The target is a thioredoxin family protein from Paracoccaceae.

Target sequence: MAKSRKSKKSTKQRKAEQAARAASGATRRSFMAYLPYILGGVVLAAGLGFWGVQSVQAHFAEQDTSIVGQGTPTIVQVHDVTCSSCVNLQRETRAALAALDEGEIHYRVANLTTEEGLAFASKYGASYTTLLLFDGDGTLSRRITGETPRSRLREVFLAHVSGDSE

Starting binder sequence: SPVERNFYIWIIIHFIIGIYAYLKLKELEEEYKEAGGDEEKKKEKEKQIIVAKLFIKLDISLLTIPITLHIILQQ

This is the structural model for those sequences.
Amino acid sequence: MAKSRKSKKSTKQRKAEQAARAASGATRRSFMAYLPYILGGVVLAAGLGFWGVQSVQAHFAEQDTSIVGQGTPTIVQVHDVTCSSCVNLQRETRAALAALDEGEIHYRVANLTTEEGLAFASKYGASYTTLLLFDGDGTLSRRITGETPRSRLREVFLAHVSGDSE
Amino acid sequence: SPVERNFYIWIIIHFIIGIYAYLKLKELEEEYKEAGGDEEKKKEKEKQIIVAKLFIKLDISLLTIPITLHIILQQ
């Protein structure tokens, strides 16, 4: 009689193989359940990092006063972030500038906590809470000291831009 | 500006991801209830529910970072 050619696997060996298959399948399914969270977290972190770097770079670019006198009227605020009247003036200034086209006038910040900002402010004898209005050729035409409401600033800025156009 | 445009894009993306994660959490909670007496499936779904809840909490917490940075950098 022909002997069975099938390799006889022990019951223990078959159970171990079945458990290994089940464990591998369960691990893969568990990993797939978490993959969207890992990908979502990476996308959020990368985008936040990119936007954060871009935002910081734009903030420091706003502190570049070297563009004064390069063809476009420029408002330079003499500013310190620890000074509440400076922060209030800046808020009103940004609100007033929102009503103007970005190509008509530039806004820059002479940050008093930096060597460059302090030197710029000293050059024009300006202190905290001051707006220096330059025309396109770099001539200081007007200075505004103290907290000023956005409605008044808007009038002054429009007049400044119009005067340079003549 | 590109910075301001990217700020709003990130707020929208955060909101969409939060909605998706919330909907996934509700789906997992239904699957947990439907598992009945299958203890192995219940434990697996319970782990996934915990992770989904933690992700939603993290997503909401991280939403404040770009808003706060935007406000600070305007000063």
């Amino acid at each position: 009689m022909a002997k069975s050619r099938k390799s006889k696997k022990s019951t223990k060996q078959r159970k171990a193989e079945q458990a290994a298959r089940a464990a591998s399948g369960a691990t893969r399914r568990s990993f797939m359940a978490y993959l969207p969270y890992i990908l979502g977290g990476v996308v959020l972190a990368a985008g936040l990092g990119f936007w954060g770097v871009q935002s910081v770079q734009a903030h420091f670019a706003e502190q570049d006063t070297s563009i004064v006198g390069q063809g476009t009227p420029t408002i330079v605020q003499v500013h310190d972030v620890t000074c509440s009247s400076c922060v209030n003036l800046q808020r009103e200034t940004r609100a007033a500038l929102a009503a103007l086209d970005e190509g008509e006038i530039h806004y820059r910040v002479a940050n008093l906590t930096t060597e460059e900002g302090l030197a710029f402010a000293s050059k024009y004898g300006a202190s905290y809470t001051t707006l220096l209005l330059f025309d396109g050729d770099g001539t200081l035409s007007r200075r505004i000291t103290g907290e000023t409401p956005r409605s008044r600033l808007r009038e002054v800025f429009l007049a400044h831009v119009s005067g340079d156009s003549e | 500006s590109p910075v301001e445009r990217n700020f709003y894009i990130w707020i929208i993306i955060h909101f969409i991801i939060g909605i998706y994660a919330y909907l996934k959490l509700k789906e997992l909670e239904e699957e947990y209830k439907e598992a009945g007496g299958d203890e192995e499936k219940k434990k697996e779904k319970e782990k996934q529910i915990i992770v989904a809840k933690l992700f939603i909490k993290l997503d909401i917490s991280l939403l404040t970072i770009p808003i706060t940075l935007h406000i600070i950098l305007q000063q």

All structures and outcomes described here are computed predictions that have not been checked by experiment.

## Design 1: E29K

E29, in the binder's first helix, has no lasting contact with the target. Reversing its charge with E29K is predicted to be highly damaging compared with the starting design, our initial reference. The variant has no reliable binding arrangement. Contacts don't explain this, though the charge may matter within the binder itself.

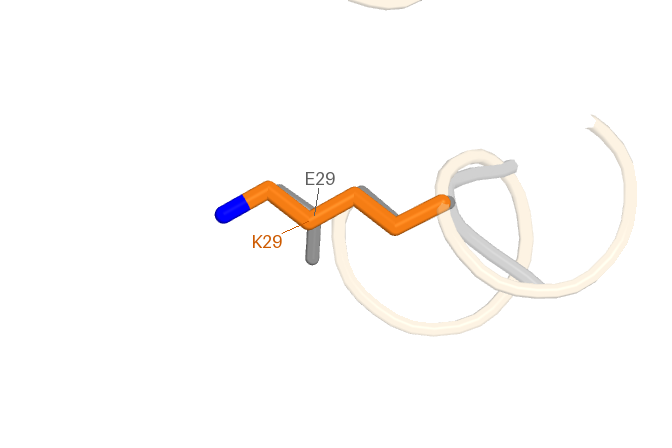
E29K laid onto the reference pose, with the old side chain gray and the new one orange; target residues, blue in the close-ups, are too distant to appear here. In every panel, a dashed line is a polar contact in that particular model; only those that persist from model to model count as bonds in the text.

## Design 2: A52S

A52S adds a hydroxyl to a second-helix alanine that just grazes the target's Y37. The substitution is predicted to be harmless. Serine rests against Y37 and hydrogen-bonds to it, but brings no net gain, perhaps because the bond only repays the cost of taking a hydroxyl out of water.

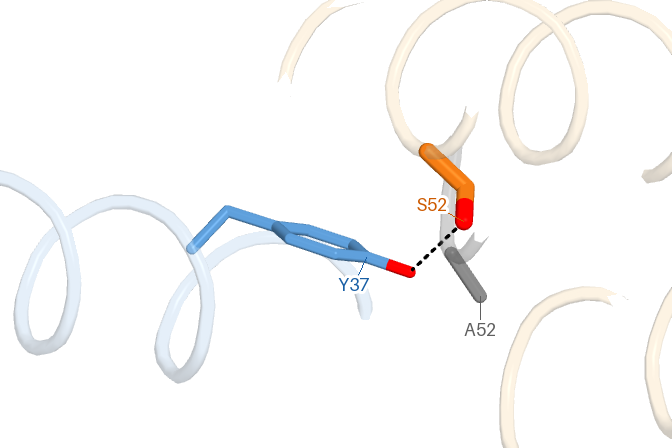
A52S beside the target's Y37.

## Design 3: K24F

K24 also brushes the target's Y37, from the first helix. With K24F, the design performs about as well as the reference in silico. The new ring lies against Y37 while the binder's V51 loses that residue, so one contact may simply replace another.

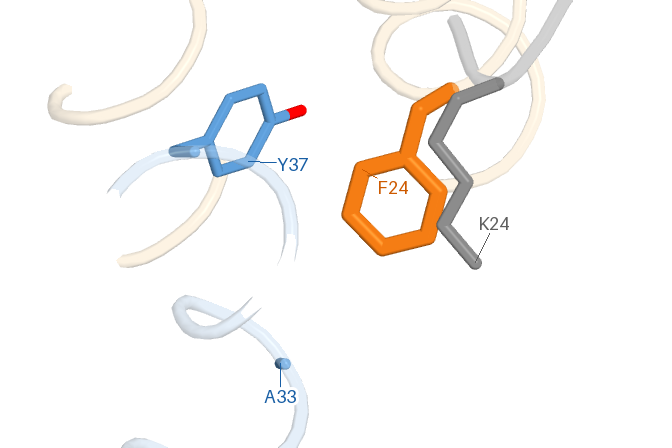
K24F with the target's A33 and Y37.

## Design 4: Q74S

Near the binder's C-terminus, Q74 hydrogen-bonds through its backbone to the target's R94. Shortening it with Q74S is predicted to be tolerated. Serine makes only glancing contact with the target's Q90 and R94, suggesting that the original bond is dispensable.

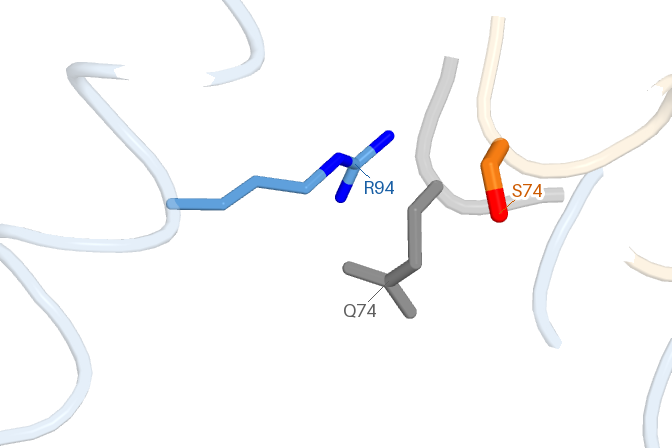
Q74S near the target's R94.

## Design 5: L28M

L28M puts flexible methionine in place of a first-helix leucine that scarcely reaches the target's Y37. The prediction is essentially unchanged. Methionine settles against Y37, but the binder's V51 again lets go of it, which looks like another even trade.

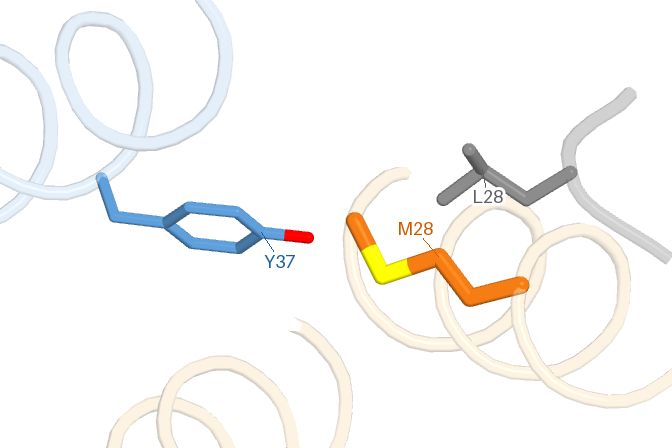
L28M next to the target's Y37.

## Design 6: L73Y

L73, late in the second helix, sits against the target's S55 and H59. The L73Y design underperforms the reference by a wide margin in silico and cannot be placed on the target with confidence. A rigid, bulky ring may not fit the space that leucine fills.

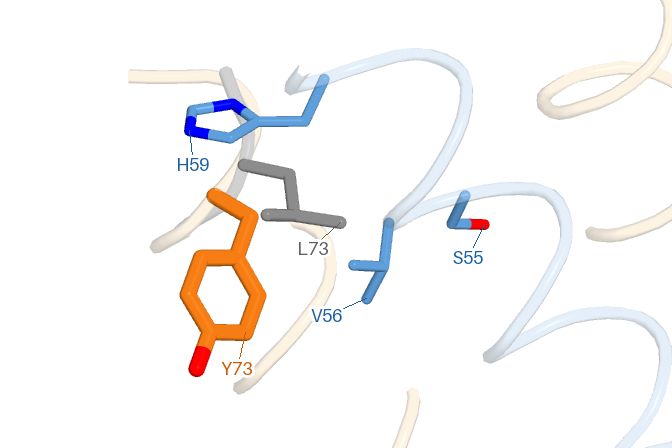
L73Y laid onto the reference pose, with the target's S55, V56 and H59.

## Design 7: D59Y

D59Y exchanges a second-helix aspartate, in marginal contact with the target's L44, for tyrosine. It is predicted to be very harmful, leaving the binder's placement uncertain. An aromatic ring might seem a good partner for leucine, but there may be too little room for one here.

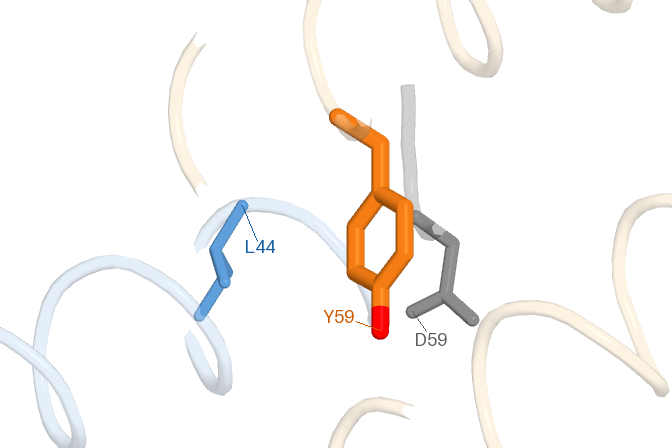
D59Y near the target's L44.

## Design 8: L69F

The binder's L69 leans on the target's W51 from the second helix. L69F outperforms the reference in silico and is carried forward as the new reference. Phenylalanine keeps W51 and also reaches the target's V56, plausibly covering more nonpolar surface. The binder's W10 shifts too, leaving W51, touching the target's L48 and hydrogen-bonding to the backbone of L44.

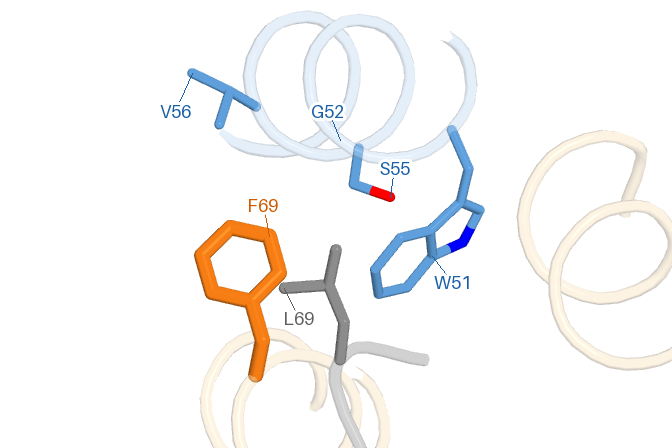
L69F among the target's W51, G52, S55 and V56.

## Design 9: A52L

A52L brings a larger, branched side chain to the binder alanine that skims the target's Y37. The predicted damage is severe, and no dependable pose emerges. Since serine is tolerated here, the likely problem is size.

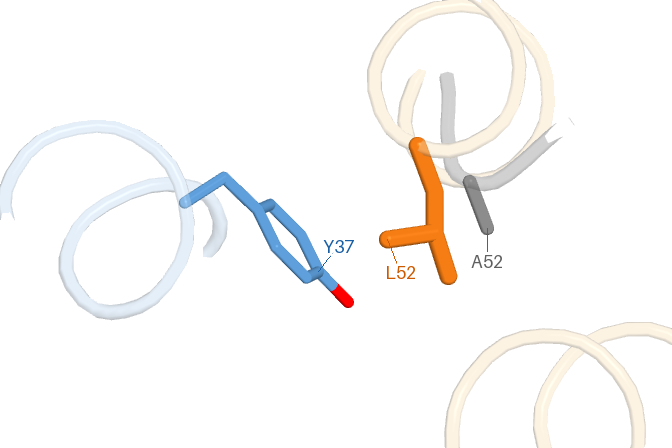
A52L beside the target's Y37.

## Design 10: L73A

L73A trims the binder leucine that meets the target's S55 and H59 down to a methyl group. This design falls far short of the reference in silico, with no trustworthy placement. Alanine probably leaves a gap. Together with the tyrosine result, this suggests that the position needs a side chain of about leucine's size and shape.

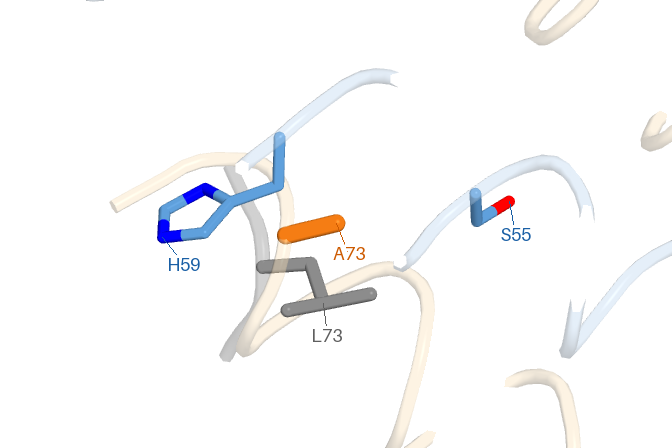
L73A with the target's S55 and H59.

## Design 11: W10L

In the reference, W10 of the first helix touches the target's L44, G47 and L48 and hydrogen-bonds to the L44 backbone. Swapping it for leucine, W10L, is predicted to be advantageous, and this design becomes the reference.

Leucine gives up L44 but keeps G47 and L48 and picks up the target's W51. Meanwhile, the binder's F69 gains contact with the target's G52 and S55. The smaller side chain may let the helices nest more snugly, outweighing the lost hydrogen bond.

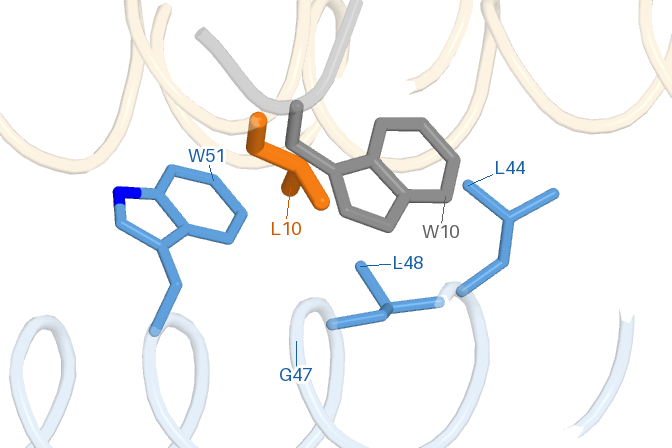
W10L with the target's L44, G47, L48 and W51.

## Design 12: F7I

F7I replaces a first-helix aromatic ring that rests on the target's W51. In silico, the design underperforms badly. Isoleucine still touches W51, but the binder's L10 loses the target's L48, and its I17 loses G40. The flat ring may be what seats this helix properly along the target.

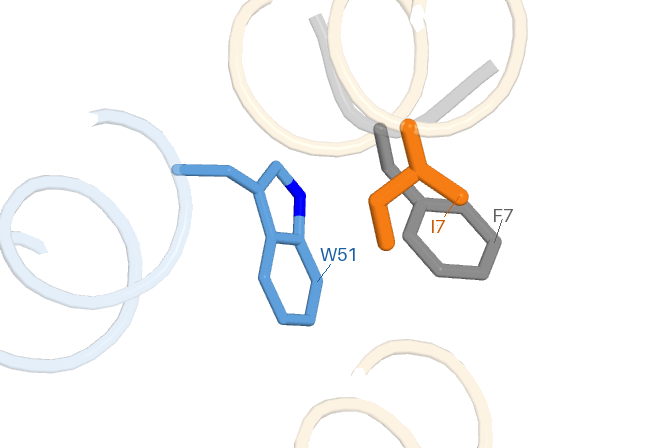
F7I against the target's W51.

## Design 13: I13V

The binder's I13 lightly touches the target's V43 and L44. Removing one carbon with I13V is predicted to be harmless. Valine makes the same faint contacts, so the extra carbon probably contributes little.

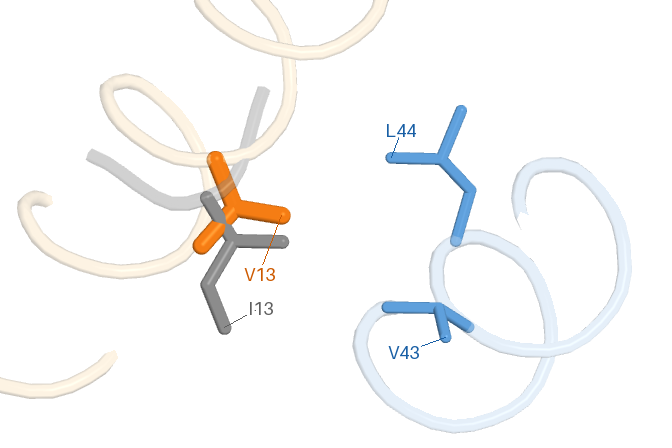
I13V near the target's V43 and L44.

## Design 14: V3P

At the start of the first helix, V3 contacts the target's Q54 and S55 and forms a backbone hydrogen bond with W51. V3P is predicted to be harmful. Proline preserves the bond and the Q54 contact but loses S55, and the binder's I17 slips off the target's G40. The constrained ring may fill this spot less well than valine's branches.

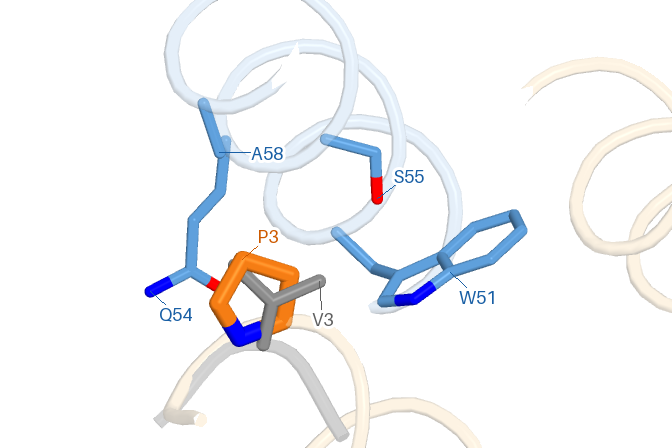
V3P with the target's W51, Q54, S55 and A58.

## Design 15: P66Q

P66 lies within the second helix, against the target's L48 and W51. P66Q is predicted to be helpful, and joins L69F and W10L in the reference.

Glutamine keeps both partners. Elsewhere, the binder's L62 reaches the target's L48 and its L73 forms a backbone hydrogen bond with H59, although F69 loses the target's G52, S55 and V56. Proline cannot donate a backbone hydrogen bond and tends to bend a helix, so removing it may let this one lie more favorably.

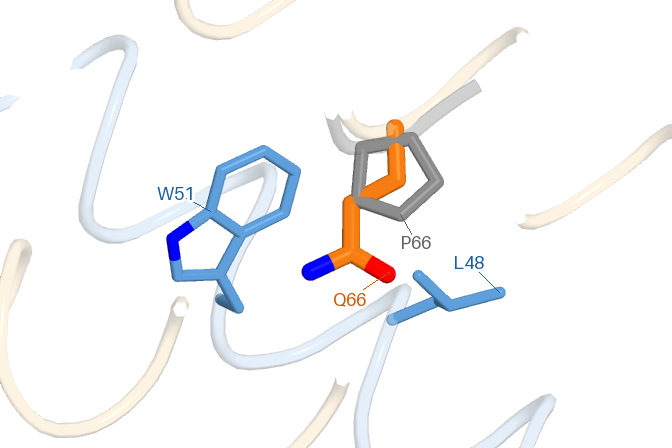
P66Q against the target's L48 and W51.

## Design 16: F55Y

F55Y adds a hydroxyl to a second-helix ring that contacts the target's Y37. The substitution is predicted to be tolerated, without benefit, and is not kept. Tyrosine holds that contact and hydrogen-bonds to the backbone at the target's Y37 and G41. As with A52S, new polar bonds may only offset lost interactions with water.

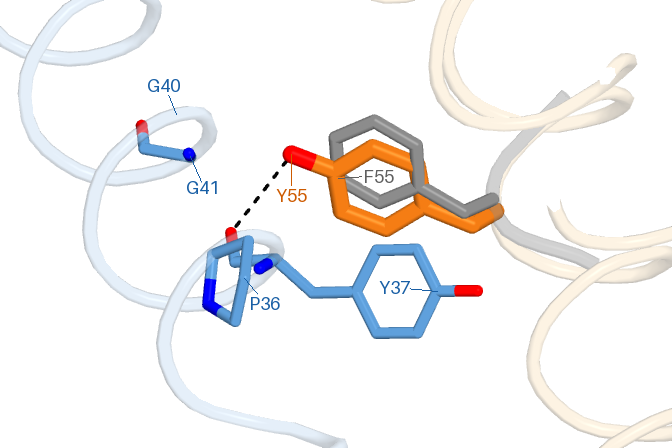
F55Y with the target's P36, Y37, G40 and G41.

## What the target wants

The best design combines L69F, W10L and P66Q. It far outperforms the starting binder in silico, and its interface is predicted with confidence.

Final binder sequence: SPVERNFYILIIIHFIIGIYAYLKLKELEEEYKEAGGDEEKKKEKEKQIIVAKLFIKLDISLLTIQITFHIILQQ

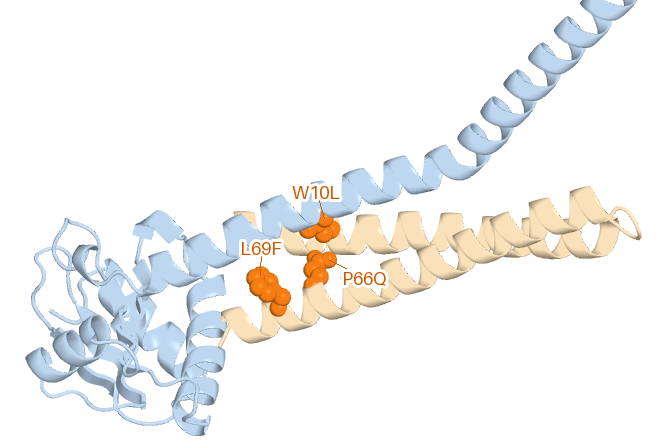
The final complex, with the target pale blue, the binder pale orange and side chains that differ from the start as orange spheres.

The predictions favor a binder whose two helices cover the target's largely nonpolar helical surface from Y34 to H59. The target's W51 is the hub, met by the binder's V3, F7, L10, Q66, F69 and H70. Here the preferred choices are aromatic rings at 7 and 69, leucine over tryptophan at 10, valine over proline at 3 and glutamine over proline at 66. The binder's position 73 favors a medium-sized nonpolar side chain, leucine, against the target's S55, V56 and H59.

Further along, the binder's H14 and I17 cover the target's L44, and its Q48 and V51 meet Y34, though none of these positions was varied. Binder position 55 accepts either phenylalanine or tyrosine against the target's Y37, but extra contacts or hydrogen bonds around that residue bring no predicted gain. Positions 13, 24, 28 and 74 also tolerate the substitutions tried.

The predictions argue against bulky side chains at binder positions 52 and 59, tyrosine or alanine at 73, isoleucine at 7 and lysine at 29, even though that last position lies away from the interface.